The target was UPF0260 protein GbCGDNIH1_2046 from Granulibacter bethesdensis.

Target sequence: MTEALPFWKTKHLTELTREEWESLCDGCGRCCLHKLRDEETEELAFTNVSCRLLDTQSCRCTSYATRFRKVPDCISLTPALVAEIDWLPPSCAYRIVLNGKDLPWWHPLVSGDPETVHQAGISVRGRAIDEREAGPLEDYIVSWPGRFPRPRRPRQEPAGKTADES

Starting minibinder sequence: NPRRRYLIIIPQIFEFPDGRIILVERYYRYEEEDNSLTIRIRIYELRNGRLEMIVDTSIRIPLPQ

A model of the two together, with the target as the first chain:
């Protein structure tokens, strides 16, 4: 018997099956948050205001199969687009795997538990406001992407020092 | 207030029957001083795994009162 390495260490994003692709999503809900771009610097800012279809407790789309019918502007990510768009959060597993990094300890594929992304403080659970109840988005800017929670035992991963050598 | 530097991003993906994939990034800001809307539109085509920008334009539209 041999133990195979997990697919995210052996396959490129373009080689994943649909099942493997869907399992990479950690369920954090951050990609469903509205985003702002600074007109002069082009810097991205995330808000804590969510798409109306996002259930802010489960961090799941309430009508995933029909979401494009209900919110025509909803985004469907593909492997080809992940490599090229810049508005995914830094903690997004698709971005992590694209950059050749291992999945973090809190990812459900690593922990075996879908709750660890919430327990680690990564997800939007209890921290997002439905777009129908928000005022001007500039008042809701948050700094989530710049912090990663620590594991239960102290373990510090340095901020990514990897420069792109592409 | 007088310095509105943020634009709201609304991305949209179109896949055409011939296999072309187009990304449209719409950017919006309300301008309080004259009741207008600033819109920026960036359109990209996905070619050989790369997004190639084909449109980048901005307009300012007066809003009805």
């Amino acid at each position: 018997m041999t133990e195979a390495l997990p697919f995210w260490k052996t396959k490129h994003l373009t080689e994943l099956t649909r099942e493997e692709w869907e399992s990479l999503c950690d369920g954090c809900g951050r990609c469903c948050l509205h985003k702002l771009r600074d007109e002069e610097t082009e810097e991205l800012a995330f808000t804590n205001v969510s798409c109306r279809l996002l259930d802010t407790q489960s961090c799941r789309c309430t009508s995933y199969a029909t979401r494009f019918r209900k919110v025509p502007d909803c985004i469907s990510l593909t492997p080809a687009l992940v490599a090229e768009i810049d508005w995914l959060p830094p903690s997004c597993a698709y971005r992590i795997v694209l950059n050749g990094k291992d999945l973090p300890w809190w990812h459900p594929l690593v922990s075996g538990d879908p709750e660890t992304v919430h327990q680690a403080g990564i997800s939007v659970r209890g921290r997002a406001i439905d777009e129908r109840e928000a005022g001007p988005l500039e008042d809701y800017i948050v700094s989530w992407p710049g912090r990663f929670p620590r594991p239960r035992r102290p373990r510090q991963e340095p901020a990514g020092k990897t420069a792109d050598e592409s | 207030n007088p310095r509105r530097r943020y634009l709201i991003i609304i991305p949209q993906i179109f896949e055409f029957p011939d296999g072309r994939i187009i990304l449209v990034e719409r950017y919006y800001r309300y301008e309080e001083e004259d009741n207008s809307l600033t819109i920026r539109i960036r359109i990209y085509e996905l070619r050989n795994g790369r997004l190639e920008m084909i449109v980048d334009t901005s307009i300012r539209i007066p809003l009805p009162q």

Nothing was measured in the laboratory: every structure and every effect on binding is a model's prediction.

The first candidate changed binder Ile8 to Met, Glu15 to Tyr and Glu32 to Pro, and our model estimated that these together boosted binding. In the first strand, Ile8 had rested against target Leu36 and Leu137, whereas Met8 lay against His34 and Leu137. In the second strand, Glu15 had lacked a steady partner, but Tyr15 hydrogen-bonded to the backbone of target Ser76 and lay across Ser76 and Thr78. Loop position 32 stayed out of the interface. The tyrosine was a plausible contributor, though no change was tested alone. All three were carried forward in the working design, the best binder so far.

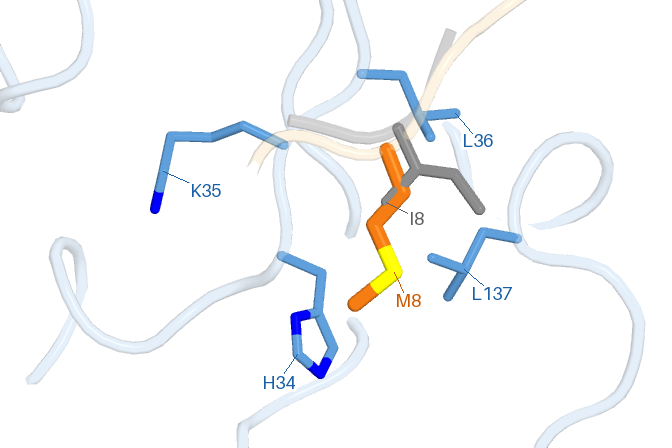
Binder Ile8 to Met beside target His34, Lys35, Leu36 and Leu137, with the old side chain gray, the new one orange and the target's residues blue. In every panel, a dashed line is a polar contact in that particular model; the text follows the consensus of the predictions, so the two can differ.

The binder bearing Met8 to His was predicted to stick to the target about as well as the working design. Histidine kept the contacts with target His34 and Leu137 and added a hydrogen bond to His34. That bond may only have repaid the cost of taking a polar ring out of water. Met8 stayed.

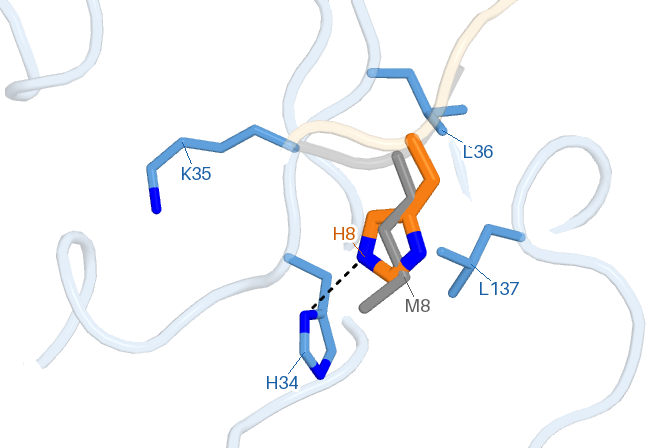
Binder Met8 to His, with target His34, Lys35, Leu36 and Leu137.

The variant with Arg5 to Leu, Met8 to Phe, Ile9 to Glu and Gln12 to Glu was about equal to the working design in predicted binding. Its pose differed, however. The binder's first strand, which paired with a target strand through backbone hydrogen bonds, slipped by one residue: the bond to target Glu39 passed from binder position 5 to 4, and the bond to target Lys35 from 9 to 8. In this new register, Leu5 met target Leu36, Asp38 and Glu138, while Phe8 met Lys35, Leu44 and Trp87. Binder Glu9 lay against target Arg69, and position 12 remained marginal. None of these changes was kept.

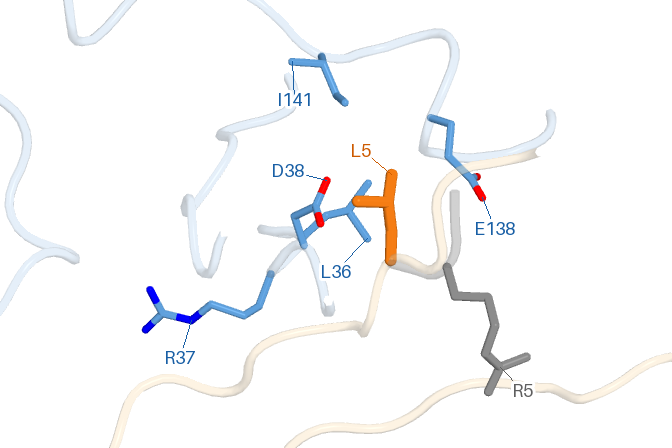
Binder Arg5 to Leu near target Leu36, Asp38 and Glu138, with the old binder laid onto the new pose.

For Leu7 to Val, Met8 to Leu and Ile13 to Tyr together, our model estimated greatly diminished binding. Binder Leu7 had paired with the backbone of target Arg37, Met8 had touched target His34 and Leu137, and Ile13, in the second strand, had leaned on target Leu81. The candidate could not be placed reliably, so its contacts offered no explanation.

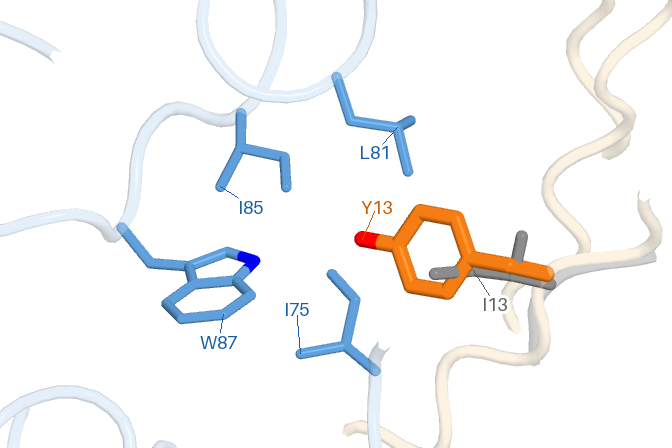
Binder Ile13 to Tyr near target Ile75, Leu81, Ile85 and Trp87, with the old binder laid onto the new pose.

The binder bearing Arg5 to Asn, Tyr6 to Thr, Tyr15 to Phe and Leu51 to Tyr was expected to stick far worse than the working design. Again no trustworthy pose emerged. Asparagine could not reproduce the salt bridge from Arg5 to target Glu39. Threonine was probably too small for the surface Tyr6 had covered, including target Leu36, Glu138 and Ile141, and phenylalanine lacked the hydroxyl that had reached target Ser76. Any of these, or the larger ring at position 51, might have been responsible.

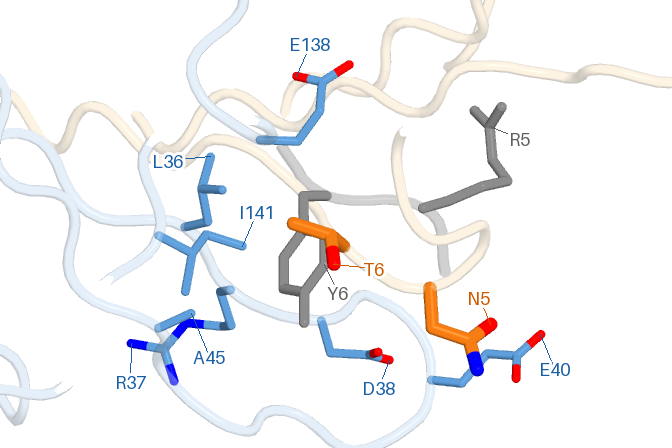
Binder Tyr6 to Thr and Arg5 to Asn, with target Leu36, Asp38, Glu138 and Ile141.

The Leu51 to Arg variant was a much weaker predicted binder than the working design. Leu51, in the fifth strand, had nestled against target Glu84 and hydrogen-bonded to it through its own backbone. Arginine might seem a natural partner for glutamate, yet the model found no convincing placement for this binder. The site, near target Leu81 and Ile85, probably suited a compact nonpolar side chain better than a charge.

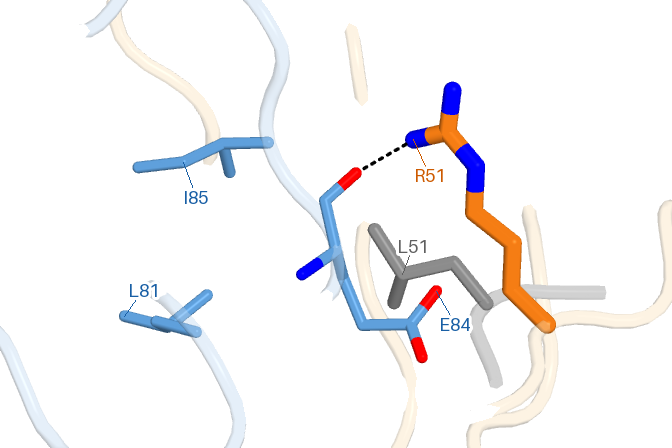
Binder Leu51 to Arg, with target Leu81, Glu84 and Ile85.

The next candidate combined Arg4 to Lys, Arg5 to Tyr, Leu7 to Met and Met8 to Tyr, which our model estimated to diminish binding sharply. The first strand slipped again. Binder Tyr5 took over the surface Tyr6 had covered, Met7 reached target Leu36 and Leu137, and Tyr8 paired with target Lys35 and hydrogen-bonded to Trp87. Loop residue Arg4 had formed salt bridges with target Asp38 and Glu43, whereas Lys4 only grazed the surface. That loss may have mattered, but the contacts did not clearly account for so large a drop.

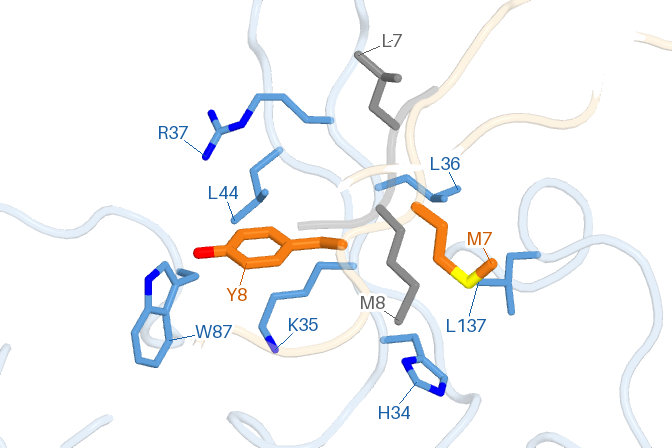
Binder Met8 to Tyr and Leu7 to Met, with target Lys35, Leu36, Leu44, Trp87 and Leu137.

The binder bearing Leu7 to Asp, Ile13 to Tyr and Glu25 to Thr was predicted to stick worse than the working design. In a shifted pose, Tyr13 spread beyond target Leu81 to Ser76, Leu77 and Trp87, hydrogen-bonding to the last. Binder Thr25 touched Trp87 without the hydrogen bond Glu25 had made. Position 7 lost its backbone pairing with target Arg37 and set a carboxylate against nonpolar Leu137. These costs may have outweighed the tyrosine's broader contact.

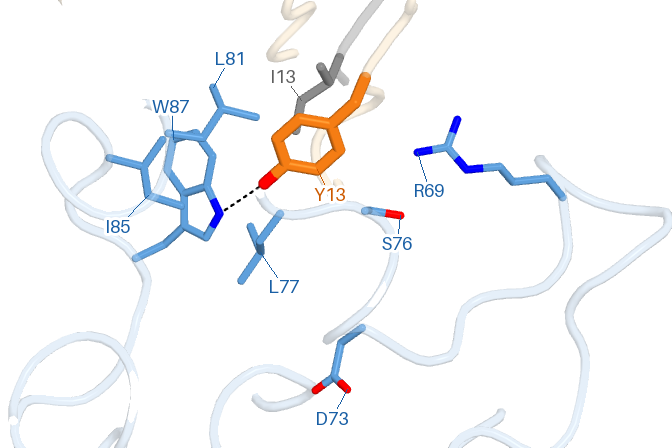
Binder Ile13 to Tyr, with target Arg69, Ser76, Leu77, Leu81 and Trp87.

The Gly49 to His variant was essentially no different from the working design in computed binding. With either residue, this loop position only brushed target Glu84, which presumably left the larger side chain little to do. Gly49 was retained.

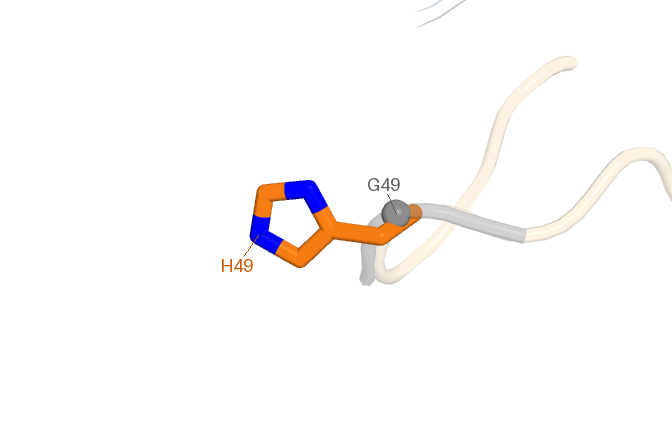
Binder Gly49 to His, with no target residue close enough to draw.

Our model estimated that Glu25 to Met diminished binding severely. This third-strand glutamate sat near the like charge of target Asp86, but it also hydrogen-bonded to target Trp87. Methionine removed the repulsion and still touched the ring, yet that bond was lost, as was the one from binder Tyr27 to target Arg37. The polar contacts appeared to be worth more than relief from the neighboring charge.

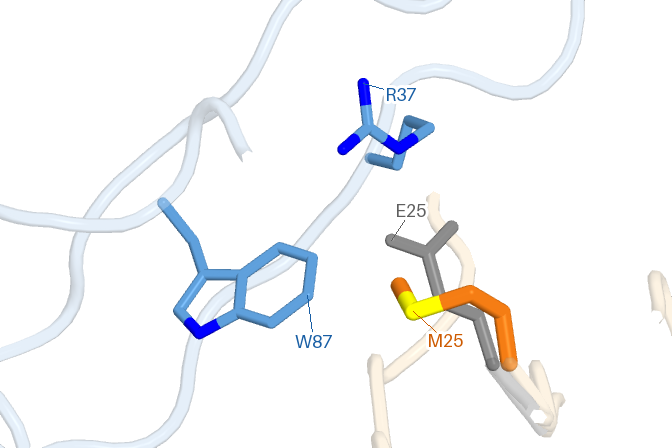
Binder Glu25 to Met, with target Arg37 and Trp87.

The binder bearing Pro11 to Leu was expected to hold the target less well than the working design. Proline, in the loop after the first strand, had rested on target Trp87. Leucine reached Ile75 as well, but the hydrogen bond from binder Glu25 to Trp87 disappeared. The rigid proline may have held this region in a shape that allowed that bond.

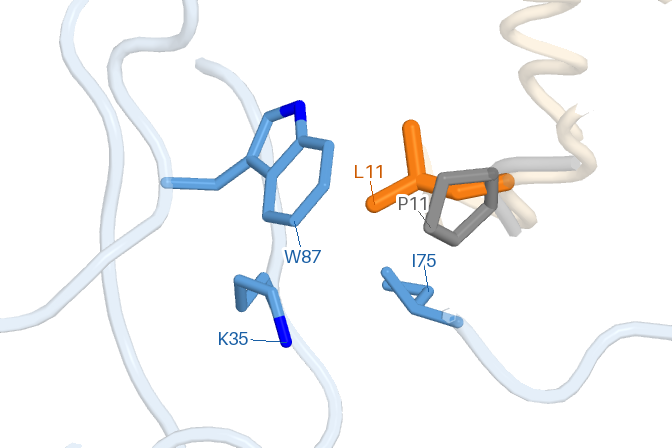
Binder Pro11 to Leu, with target Lys35, Ile75 and Trp87.

The variant with Arg3 to Pro, Arg5 to Leu, Ile10 to Gln and Ile21 to Thr was a stronger predicted binder than the working design. The first strand slid by one residue, so that Leu5 lay against target Leu36, Asp38 and Glu138, while Arg4 inherited the backbone bond and salt bridge to target Glu39 from Arg5. Binder Pro3 and Gln10 only skimmed the target, and Thr21 touched target Leu81 as isoleucine had. Leu5 and a similar slide had earlier brought no net gain, so the accompanying changes seemed to matter. All four entered the working design.

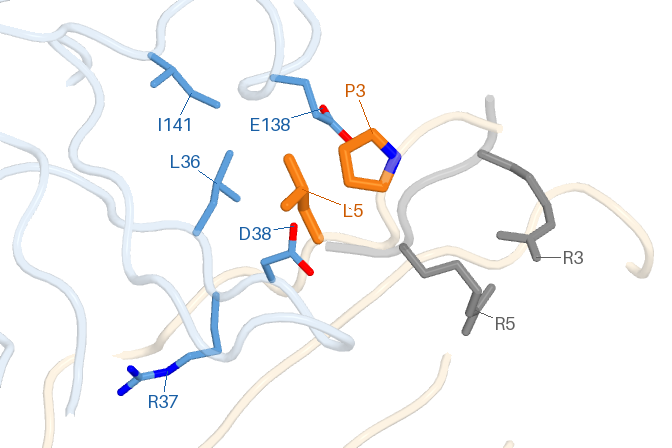
Binder Arg5 to Leu and Arg3 to Pro near target Leu36, Asp38 and Glu138, with the old binder laid onto the new pose.

By our model's estimate, Tyr27 to Glu greatly diminished binding relative to this new working design. The third-strand tyrosine had both lain against target Arg37 and hydrogen-bonded to it. Glutamate formed a salt bridge instead, and the pose shifted, returning the backbone bond with target Glu39 to binder position 5. A charge pair was apparently a poor substitute for a ring that could support the arginine's side chain.

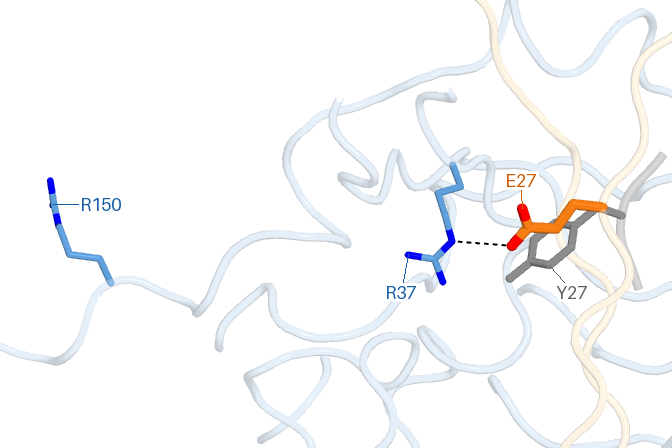
Binder Tyr27 to Glu, with target Arg37 and Arg150.

The binder bearing Ile9 to Gly was predicted to stick slightly better than the working design. In the slid register, loop residue Ile9 no longer had a steady target contact, and glycine made none either. Nearby, binder Leu7 gained a contact with target Leu36, perhaps because a more flexible loop let the strand settle. Gly9 was carried forward.

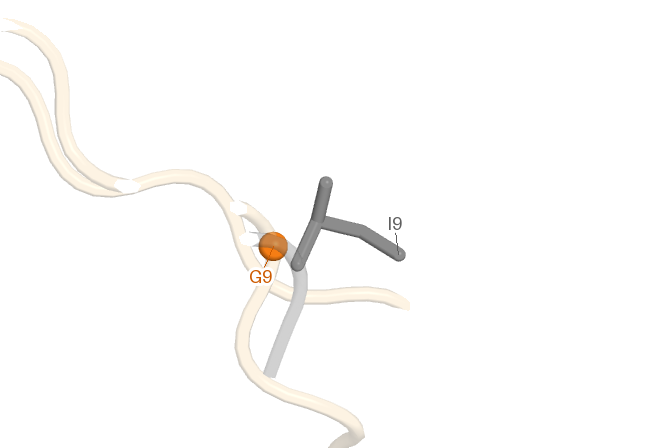
Binder Ile9 to Gly, with no target residue near enough to show.

The variant with Arg4 to Tyr, Gln12 to Asp and Tyr27 to Gln was computed to be a far weaker binder than the working design. Tyr4 kept the backbone bond to target Glu39 but lost the salt bridge. Gln27 touched target Arg37 without hydrogen-bonding to it, and position 12 had no lasting contact either way. The bond from binder Glu25 to target Trp87 also vanished. These polar losses probably contributed, though their shares could not be separated.

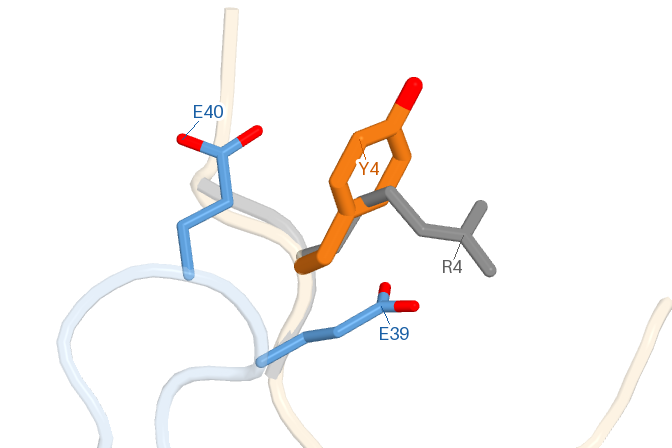
Binder Arg4 to Tyr, with target Glu39 and Glu40.

Our model estimated that Leu7 to Tyr, Glu31 to Asp and Ser58 to Ala together left binding about the same. Leu7 had touched target His34 and Leu36, whereas Tyr7 lay against His34 and Leu137 and hydrogen-bonded to His34. Binder positions 31 and 58 stayed out of the interface. As with binder His8 earlier, a bond to His34 came with no evident gain, and the changes were not kept.

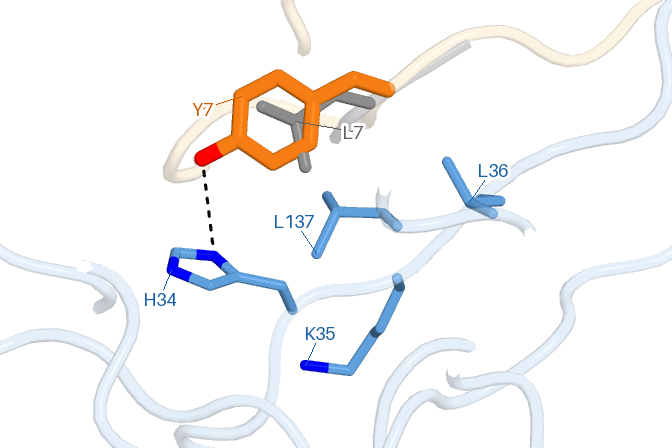
Binder Leu7 to Tyr, with target His34, Lys35, Leu36 and Leu137.

The best design overall therefore carried Arg3 to Pro, Arg5 to Leu, Ile8 to Met, Ile9 to Gly, Ile10 to Gln, Glu15 to Tyr, Ile21 to Thr and Glu32 to Pro. It was predicted to bind far better than the start, with a confidently modelled interface.

Final sequence: NPPRLYLMGQPQIFYFPDGRTILVERYYRYEPEDNSLTIRIRIYELRNGRLEMIVDTSIRIPLPQ

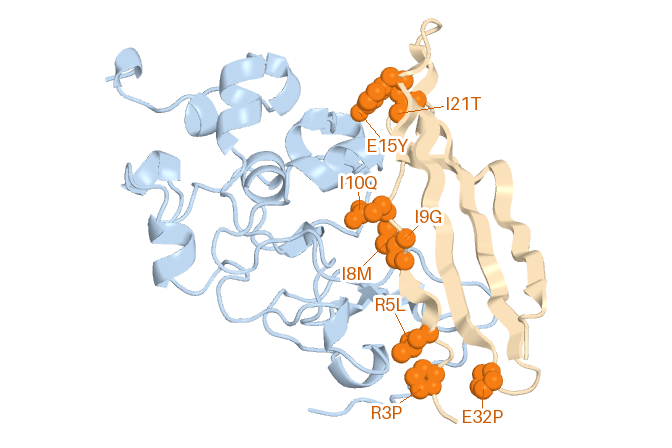
The whole final complex, with the target pale blue, the binder pale orange and the side chains that differ from the start as orange spheres.

The predictions favored a binder strand paired with the target's, with binder positions 4, 6 and 8 bonded to the backbones of target Glu39, Arg37 and Lys35. In that register, the best design offered a positive Arg4 to Glu39, nonpolar Leu5 and Leu7 to Leu36, and Met8 to Leu44 and Trp87, with glycine slightly preferred at position 9. The register alone was not enough, since similar slides accompanied very different outcomes. Binder Ile13, Tyr15 and Thr21 covered target Leu81, and the tyrosine also bonded to the backbone of target Ser76.

Single changes gave the clearest guidance. The predictions favored a rigid Pro11 and a hydrogen-bonding Glu25 at target Trp87, an aromatic Tyr27 at target Arg37, and a nonpolar Leu51 beside target Glu84. They argued against trading the first two for more nonpolar contact, or the last two for a seemingly complementary charge.